The target is a CxC3-like cysteine cluster domain-containing protein from the Antarctic toothfish, Dissostichus mawsoni. Its site is mostly helical, with a short strand and loops alongside, and mixes hydrophobic and charged side chains. The binder is a 94-residue helical minibinder. All structures and binding effects here are computed, and none has been measured.

Target sequence: MALCSCVRFVPVEIPDKICGCASESLSLKPGKTVTNTIIKNTLSVLQGRHELSMPELACEACAATWTTGVDDLLLSDYWPATLHFATIYATDVFFSFEEMKMAAPGLSFQAYLRMLDQRTLRFATGKISTDSFIKSFLEWEAVRYEVISCARRSPSPVLRAALICLQFPWMKPQALPFQECS

Starting binder: DNKEELEMEYLRLHILFLLIKILLKIVEFDKDDLEFILELLKRILKRLEKVLKKMEDDDDDDDDDEEDKKFIKKVMKAIKRVIKRVERKIEELQ

The two are predicted to dock like this:
Amino acid sequence: MALCSCVRFVPVEIPDKICGCASESLSLKPGKTVTNTIIKNTLSVLQGRHELSMPELACEACAATWTTGVDDLLLSDYWPATLHFATIYATDVFFSFEEMKMAAPGLSFQAYLRMLDQRTLRFATGKISTDSFIKSFLEWEAVRYEVISCARRSPSPVLRAALICLQFPWMKPQALPFQECS
Amino acid sequence: DNKEELEMEYLRLHILFLLIKILLKIVEFDKDDLEFILELLKRILKRLEKVLKKMEDDDDDDDDDEEDKKFIKKVMKAIKRVIKRVERKIEELQ
Repeated sequence: MALCSCVRFVPVEIPDKICGCASESLSLKPGKTVTNTIIKNTLSVLQGRHELSMPELACEACAATWTTGVDDLLLSDYWPATLHFATIYATDVFFSFEEMKMAAPGLSFQAYLRMLDQRTLRFATGKISTDSFIKSFLEWEAVRYEVISCARRSPSPVLRAALICLQFPWMKPQALPFQECS
Repeated sequence: DNKEELEMEYLRLHILFLLIKILLKIVEFDKDDLEFILELLKRILKRLEKVLKKMEDDDDDDDDDEEDKKFIKKVMKAIKRVIKRVERKIEELQ
């Protein structure tokens, strides 16, 4: 029963290769600290606020590096709340709130965040910023609305279906496996 | 027009661009669809140009603003490259 006091990383998918060198040359390094992260565990249960590090890779054999970007976050179902990744949210938190709001229209942001804060108190310290969460939820909704508007105006069933698929995280394309150069 | 609103608009536009980029990788679109996508990309680019101009009109150039402008310009370059790629594909499909 080991207690890990090591750096905890944002659970994004990490590339297997970033250069032509052997994969054994890659080292995982902690990058920028994210202080307001809502993540899901291996059982897909939403957890409250965590303090995590963005993963970075460096090749010990050459100078190649990789850092986590917005595209990496989106592909792993995370939403950046700010340009500098001080706060990120698992998109499931937005879907969960939306689904609960549909079932109980009186549900407030404050009540929902209080539930998530209880999860934080068990695993980490601090509270989830209501203002940051509301702004990020509204931006997430705005993007989805623009995609829906594009789908309604699209000229063909193929493009319409593709845009609709972007609305659902379980329908998003998975990251393609890294292919070795031949 | 405060700094926070400009940063949120940039983030929104960046995400919209990335979603379109993903679609272009996984779906083979016909000419009509590509022309629609091209219009979407051009609108995103125009909206980003407005954000950058509003940030540049601020006489107080602090260090945080300069980094933001750099990221916006990088995304705009990426959008322009994708636009050119789509235009070539449209020409190939005639």

Each round edits the parent sequence, the best binder so far, and is compared with it. Edited residues belong to the binder, and the partners they touch belong to the target.

## Round 1: Both main helices

E4 forms a salt bridge with K135, I15 touches L74, W79 and P80, L19 meets L166, and F36 covers R153, S154, P155 and L159. Is E4L/I15R/L19R/F36Y stronger, weaker or unchanged?

Result: Far weaker, by prediction. No reliable bound arrangement emerges. Two arginines facing hydrophobic surface are plausible culprits, though the four edits cannot be separated.

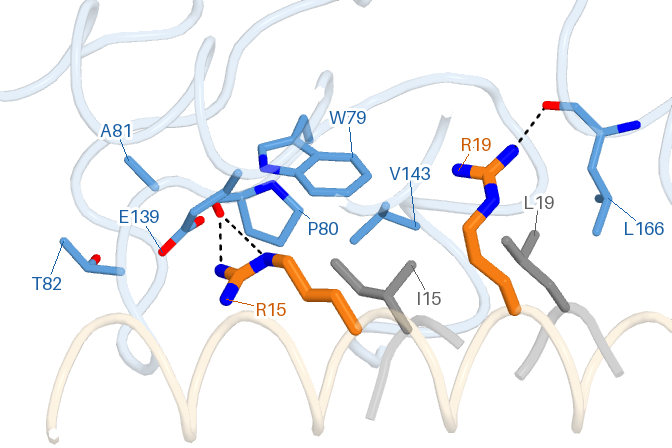
I15R and L19R near target W79, P80 and L166, with old side chains gray, new ones orange and target residues blue. Only one of the repeated predictions is pictured each time, with dashes for its possible hydrogen bonds; a bond that most other predictions lack is treated as absent in the text.

## Round 2: Position 16

L16 rests against E146. Is L16A worth making?

Result: Probably not; binding is predicted to fall sharply. The binder has no dependable placement. One contact hardly explains so much, so leucine may also support the binder's fold.

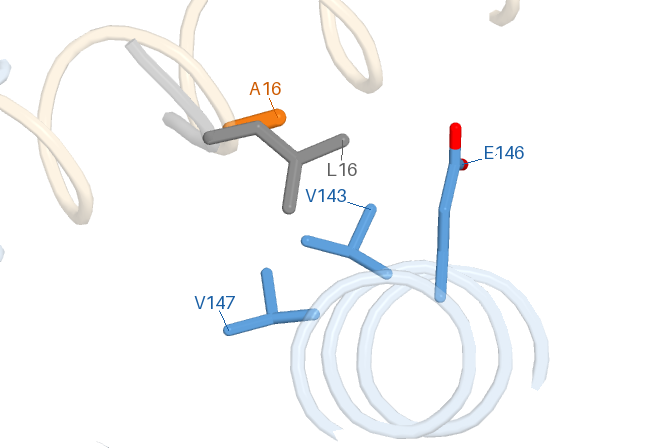
L16A beside target V143, E146 and V147.

## Round 3: Position 33

D33 hydrogen-bonds to S156 and touches L159. How does binding shift, if at all, with D33E?

Result: No real shift is predicted. Glutamate keeps both contacts and leans further onto S156, suggesting that either acid fits. The parent sequence stays.

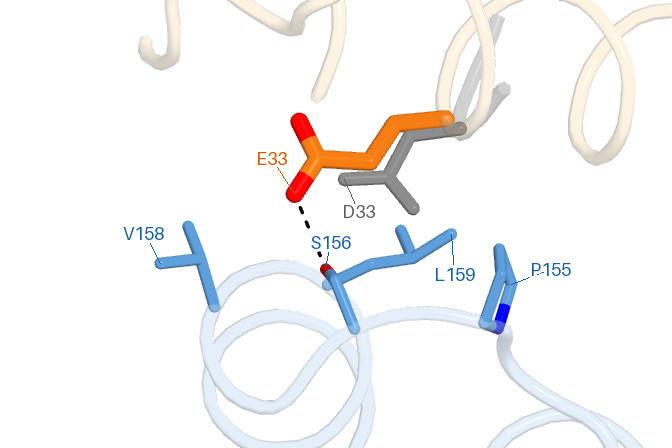
D33E with target S156 and L159.

## Round 4: Positions 27 and 36

V27 grazes V158 and A162, while F36 spans the R153 to P155 stretch and L159. Does V27I/F36I weaken binding?

Result: Yes, weaker binding is predicted. I27 settles on A162, but I36 keeps only P155 and L159. Binder I26 also loses target P173, and binder D33 loses L159. Isoleucine may be too small to replace the broad ring.

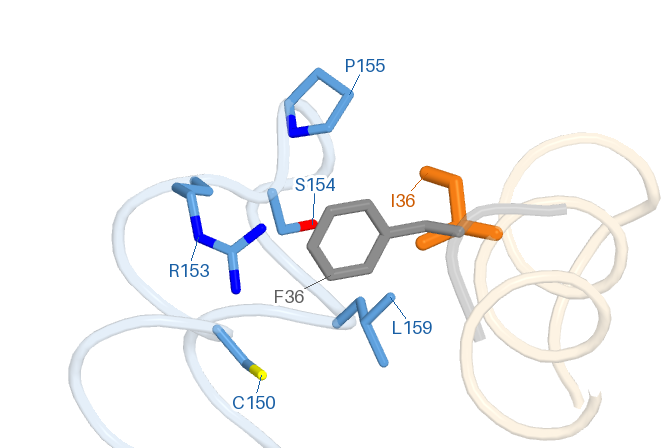
F36I among target R153, S154, P155 and L159.

## Round 5: Positions 7 and 22

E7 touches L83, and I22 touches L75 and P173. Where does E7Q/I22R belong: stronger, weaker or unchanged?

Result: Stronger, as modelled, and both edits enter the parent sequence. Q7 keeps L83 and R22 keeps only L75, while binder R12 loses target V143. These contacts don't explain the gain.

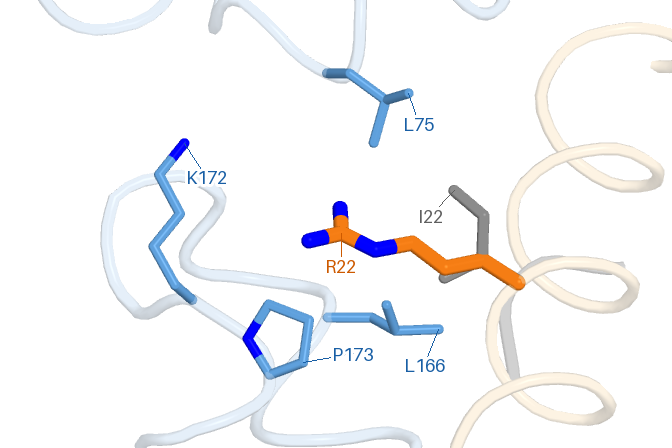
I22R near target L75, L166 and P173.

## Round 6: Positions 7 and 18

Q7 sits on L83, and L18 on V70, D71 and L74. Is Q7D/L18K worthwhile?

Result: Not for binding; little change is expected, and neither edit is kept. K18 forms a salt bridge with D71 but gives up V70 and L74. D7 hardly reaches L83, while binder F71 gains target H84. Gains and losses may cancel.

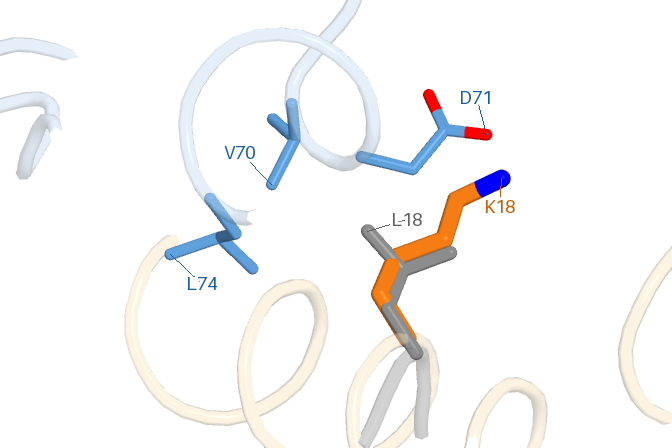
L18K beside target V70, D71 and L74.

## Round 7: Position 18

L18 still lies against V70, D71 and L74. Which way does L18S move binding?

Result: Upward, by prediction, so S18 joins the parent sequence. It hydrogen-bonds to D71, and binder K21 gains a salt bridge to the same target acid. A small polar side chain probably satisfies D71 while leaving room for the lysine.

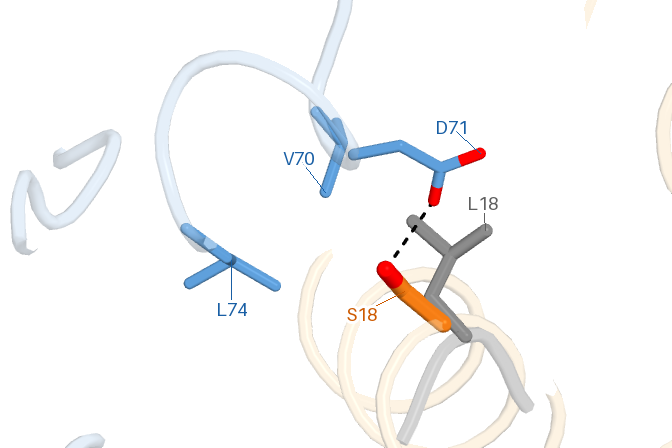
L18S with target V70, D71 and L74.

## Round 8: Edits on three helices

Y10 touches L83, L11 touches P80 and T82, R43 sits near the like-charged R153, and F71 brushes H84. Does Y10L/L11A/R43Y/F71L make a weaker binder?

Result: Yes, the prediction is weaker. L10 and L71 contact L83, but A11 only skims it and Y43 finds no steady partner. Contacts shift elsewhere too. Losing leucine's fit against P80 and T82 may outweigh any relief from charge repulsion.

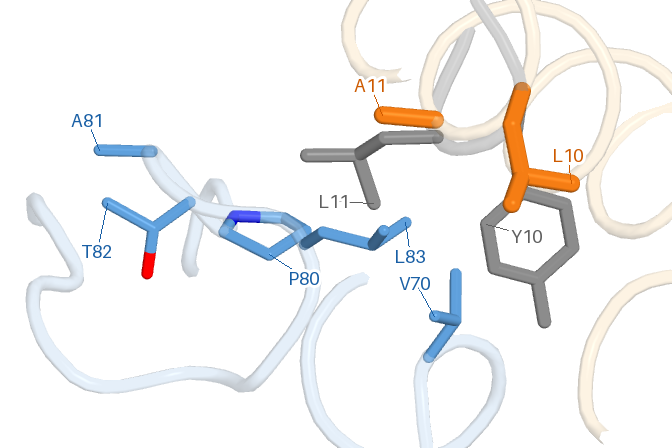
L11A and Y10L near target P80, T82 and L83.

## Round 9: Positions 11 and 36

L11 meets P80 and T82, and in this parent sequence F36 covers C150, R153, S154, P155 and L159. Is L11I/F36R a gain, a loss or neither?

Result: A large predicted loss. I11 trades P80 for L83, R36 retains only P155 and L159, and binder D33 loses L159. Arginine probably replaces the ring poorly, especially near target R153, though I11 may share the blame.

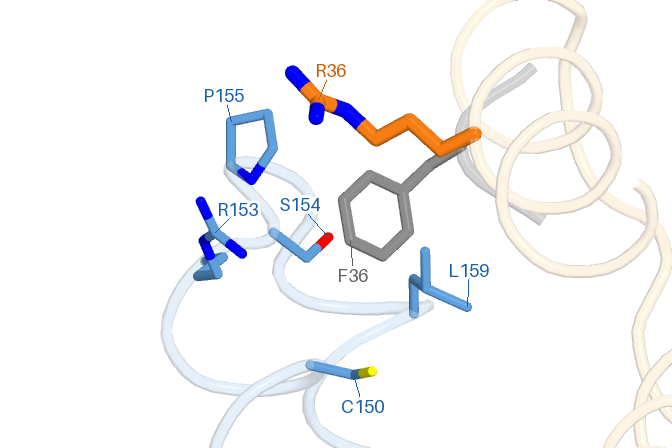
F36R among target C150, R153, P155 and L159.

## Round 10: Positions 23, 26, 32 and 68

L23 touches A162, L163 and L166, while I26 now lacks a steady partner. D32 grazes P155, and D68 touches L83 and hydrogen-bonds to H84. Is L23V/I26M/D32E/D68T worth a try?

Result: Probably, yes. A gain is predicted, and all four enter the parent sequence. V23 and M26 both contact A162 and L166, and E32 reaches P155. T68 hardly touches the target, but binder D64 takes over the H84 bond. Methionine's flexible reach may help cover the hydrophobic patch, though no edit is isolated.

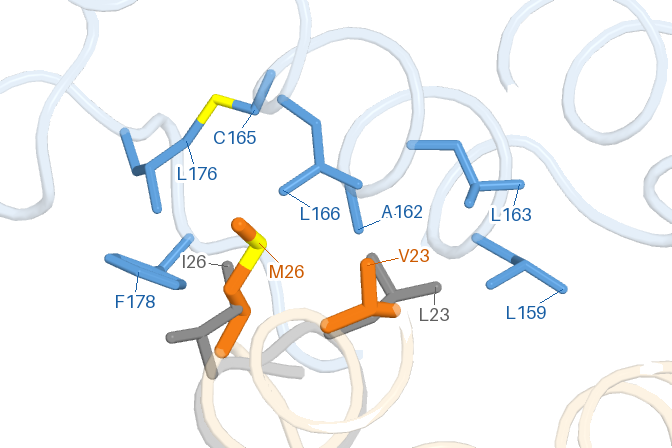
L23V and I26M beside target A162, L163 and L166.

## Round 11: Positions 5, 14, 23 and 56

H14 touches V70, V23 touches A162 and L166, and E5 and E56 have no steady partners. What does E5M/H14M/V23L/E56K do to binding?

Result: Little, by prediction, so none is kept. M14 holds V70, L23 adds L159 and L163, and M5 and K56 remain unengaged. Binder R12 gains a salt bridge with E146, while binder D64 loses H84. The return to leucine suggests valine was not essential to the previous gain.

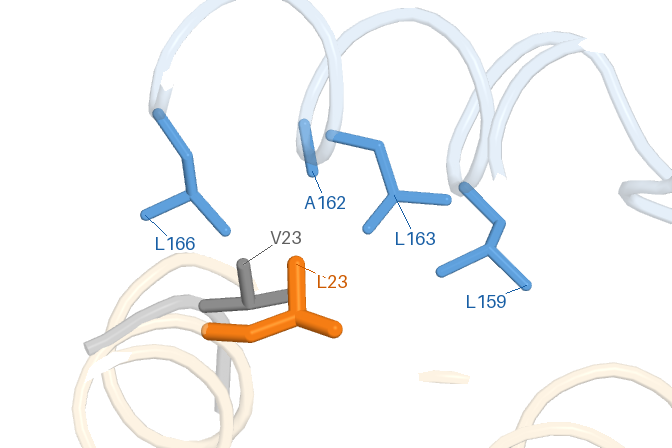
V23L with target L159, A162, L163 and L166.

## Round 12: Positions 40 and 80

L40 rests on C150, and K80 has no steady partner. Does L40M/K80R reduce binding?

Result: No, computed binding is about unchanged. M40 keeps C150 and R80 stays unengaged, so both swaps look conservative. The parent sequence stands.

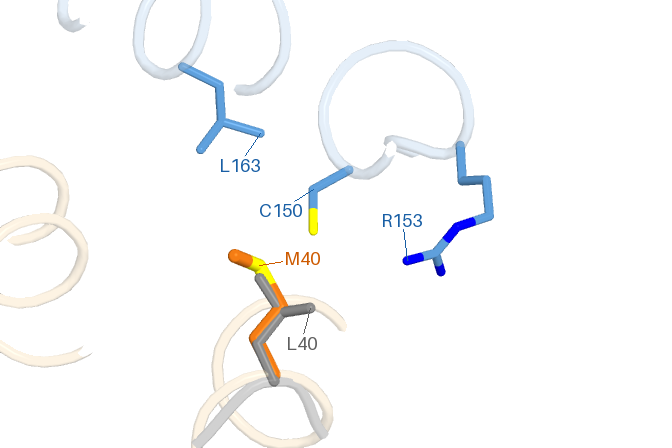
L40M near target C150, R153 and L163.

## Round 13: Polar partners of the first helix

E4 pairs with K135, R12 pairs with E139, M8 touches E139, and S18 hydrogen-bonds to D71. Is E4W/M8T/R12E/S18E stronger, weaker or the same?

Result: Weaker, as modelled. W4, T8 and E12 all touch the target, but both salt bridges vanish, and E18 puts negative charge beside D71. Binder K21 and R47 lose their bridges too. Poorer charge matching is the likely cause.

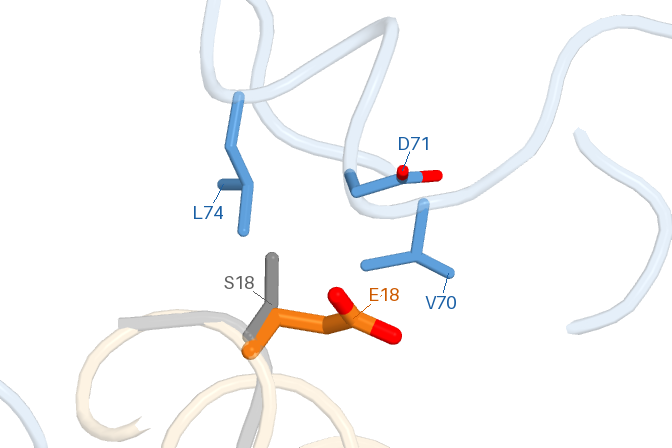
S18E beside target V70, D71 and L74.

## Round 14: Positions 19 and 22

L19 and R22 both touch L166 in the current parent sequence. Is L19W/R22W a worthwhile swap?

Result: Probably not; binding is expected to drop. W19 adds W79, V143, V147 and Q167, and W22 adds L74, L75 and K172. Yet binder E4, L16 and F29 lose K135, E146 and A162 respectively. The bulky rings may push the helix out of position.

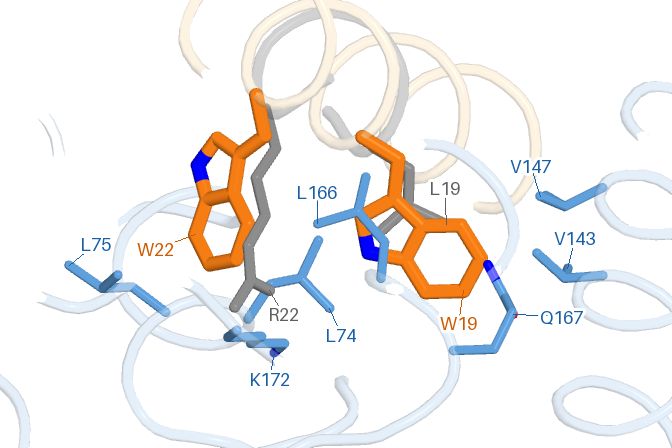
L19W and R22W among target L74, L75, V143, V147 and L166.

## Round 15: Positions 7 and 71

Q7 touches L83, and F71 brushes H84. Does Q7H/F71E shift binding either way?

Result: No appreciable shift is predicted, and neither edit is kept. H7 and E71 make much the same contacts as before, suggesting that these edge positions are tolerant.

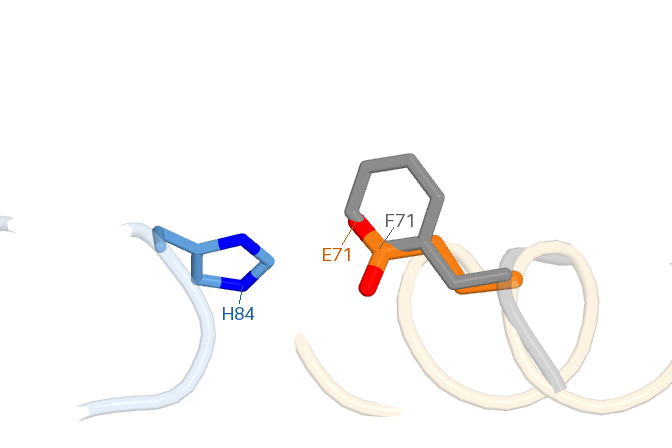
F71E near target H84.

## What the target wants

The best design comes from round 10 and carries E7Q/L18S/I22R/L23V/I26M/D32E/D68T. Its predicted binding is far better than the start's, with a confidently modelled interface.

Final binder: DNKEELQMEYLRLHILFSLIKRVLKMVEFDKEDLEFILELLKRILKRLEKVLKKMEDDDDDDDDDEETKKFIKKVMKAIKRVIKRVERKIEELQ

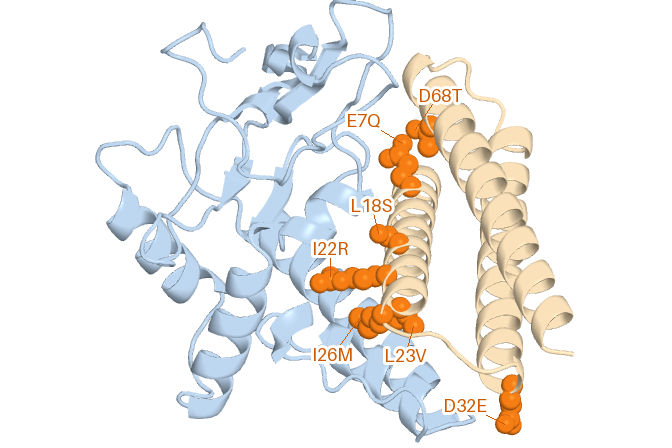
The final complex, with the target pale blue, the binder pale orange and side chains changed from the start as orange spheres.

The predictions favor hydrophobic side chains of moderate size along the first helix. Binder L11 and I15 cover the region around target P80, while binder L19, M26 and either valine or leucine at 23 cover the region around target L166. Binder L16 has direct support from a single edit. On the second helix, binder F36 covers target R153 to P155 and L159; every round replacing it fares worse, though always with other edits.

Around these, the predictions favor matched polar partners: binder S18 and K21 for target D71, binder E4 for target K135, binder R12 and R47 for target E139 and E146, and a binder acid at 33 for target S156. They argue against shrinking binder positions 11 and 16, placing arginine at 15, 19 or 36, setting an acid at 18, or pairing tryptophans at 19 and 22, although only the warning at 16 rests on an isolated edit.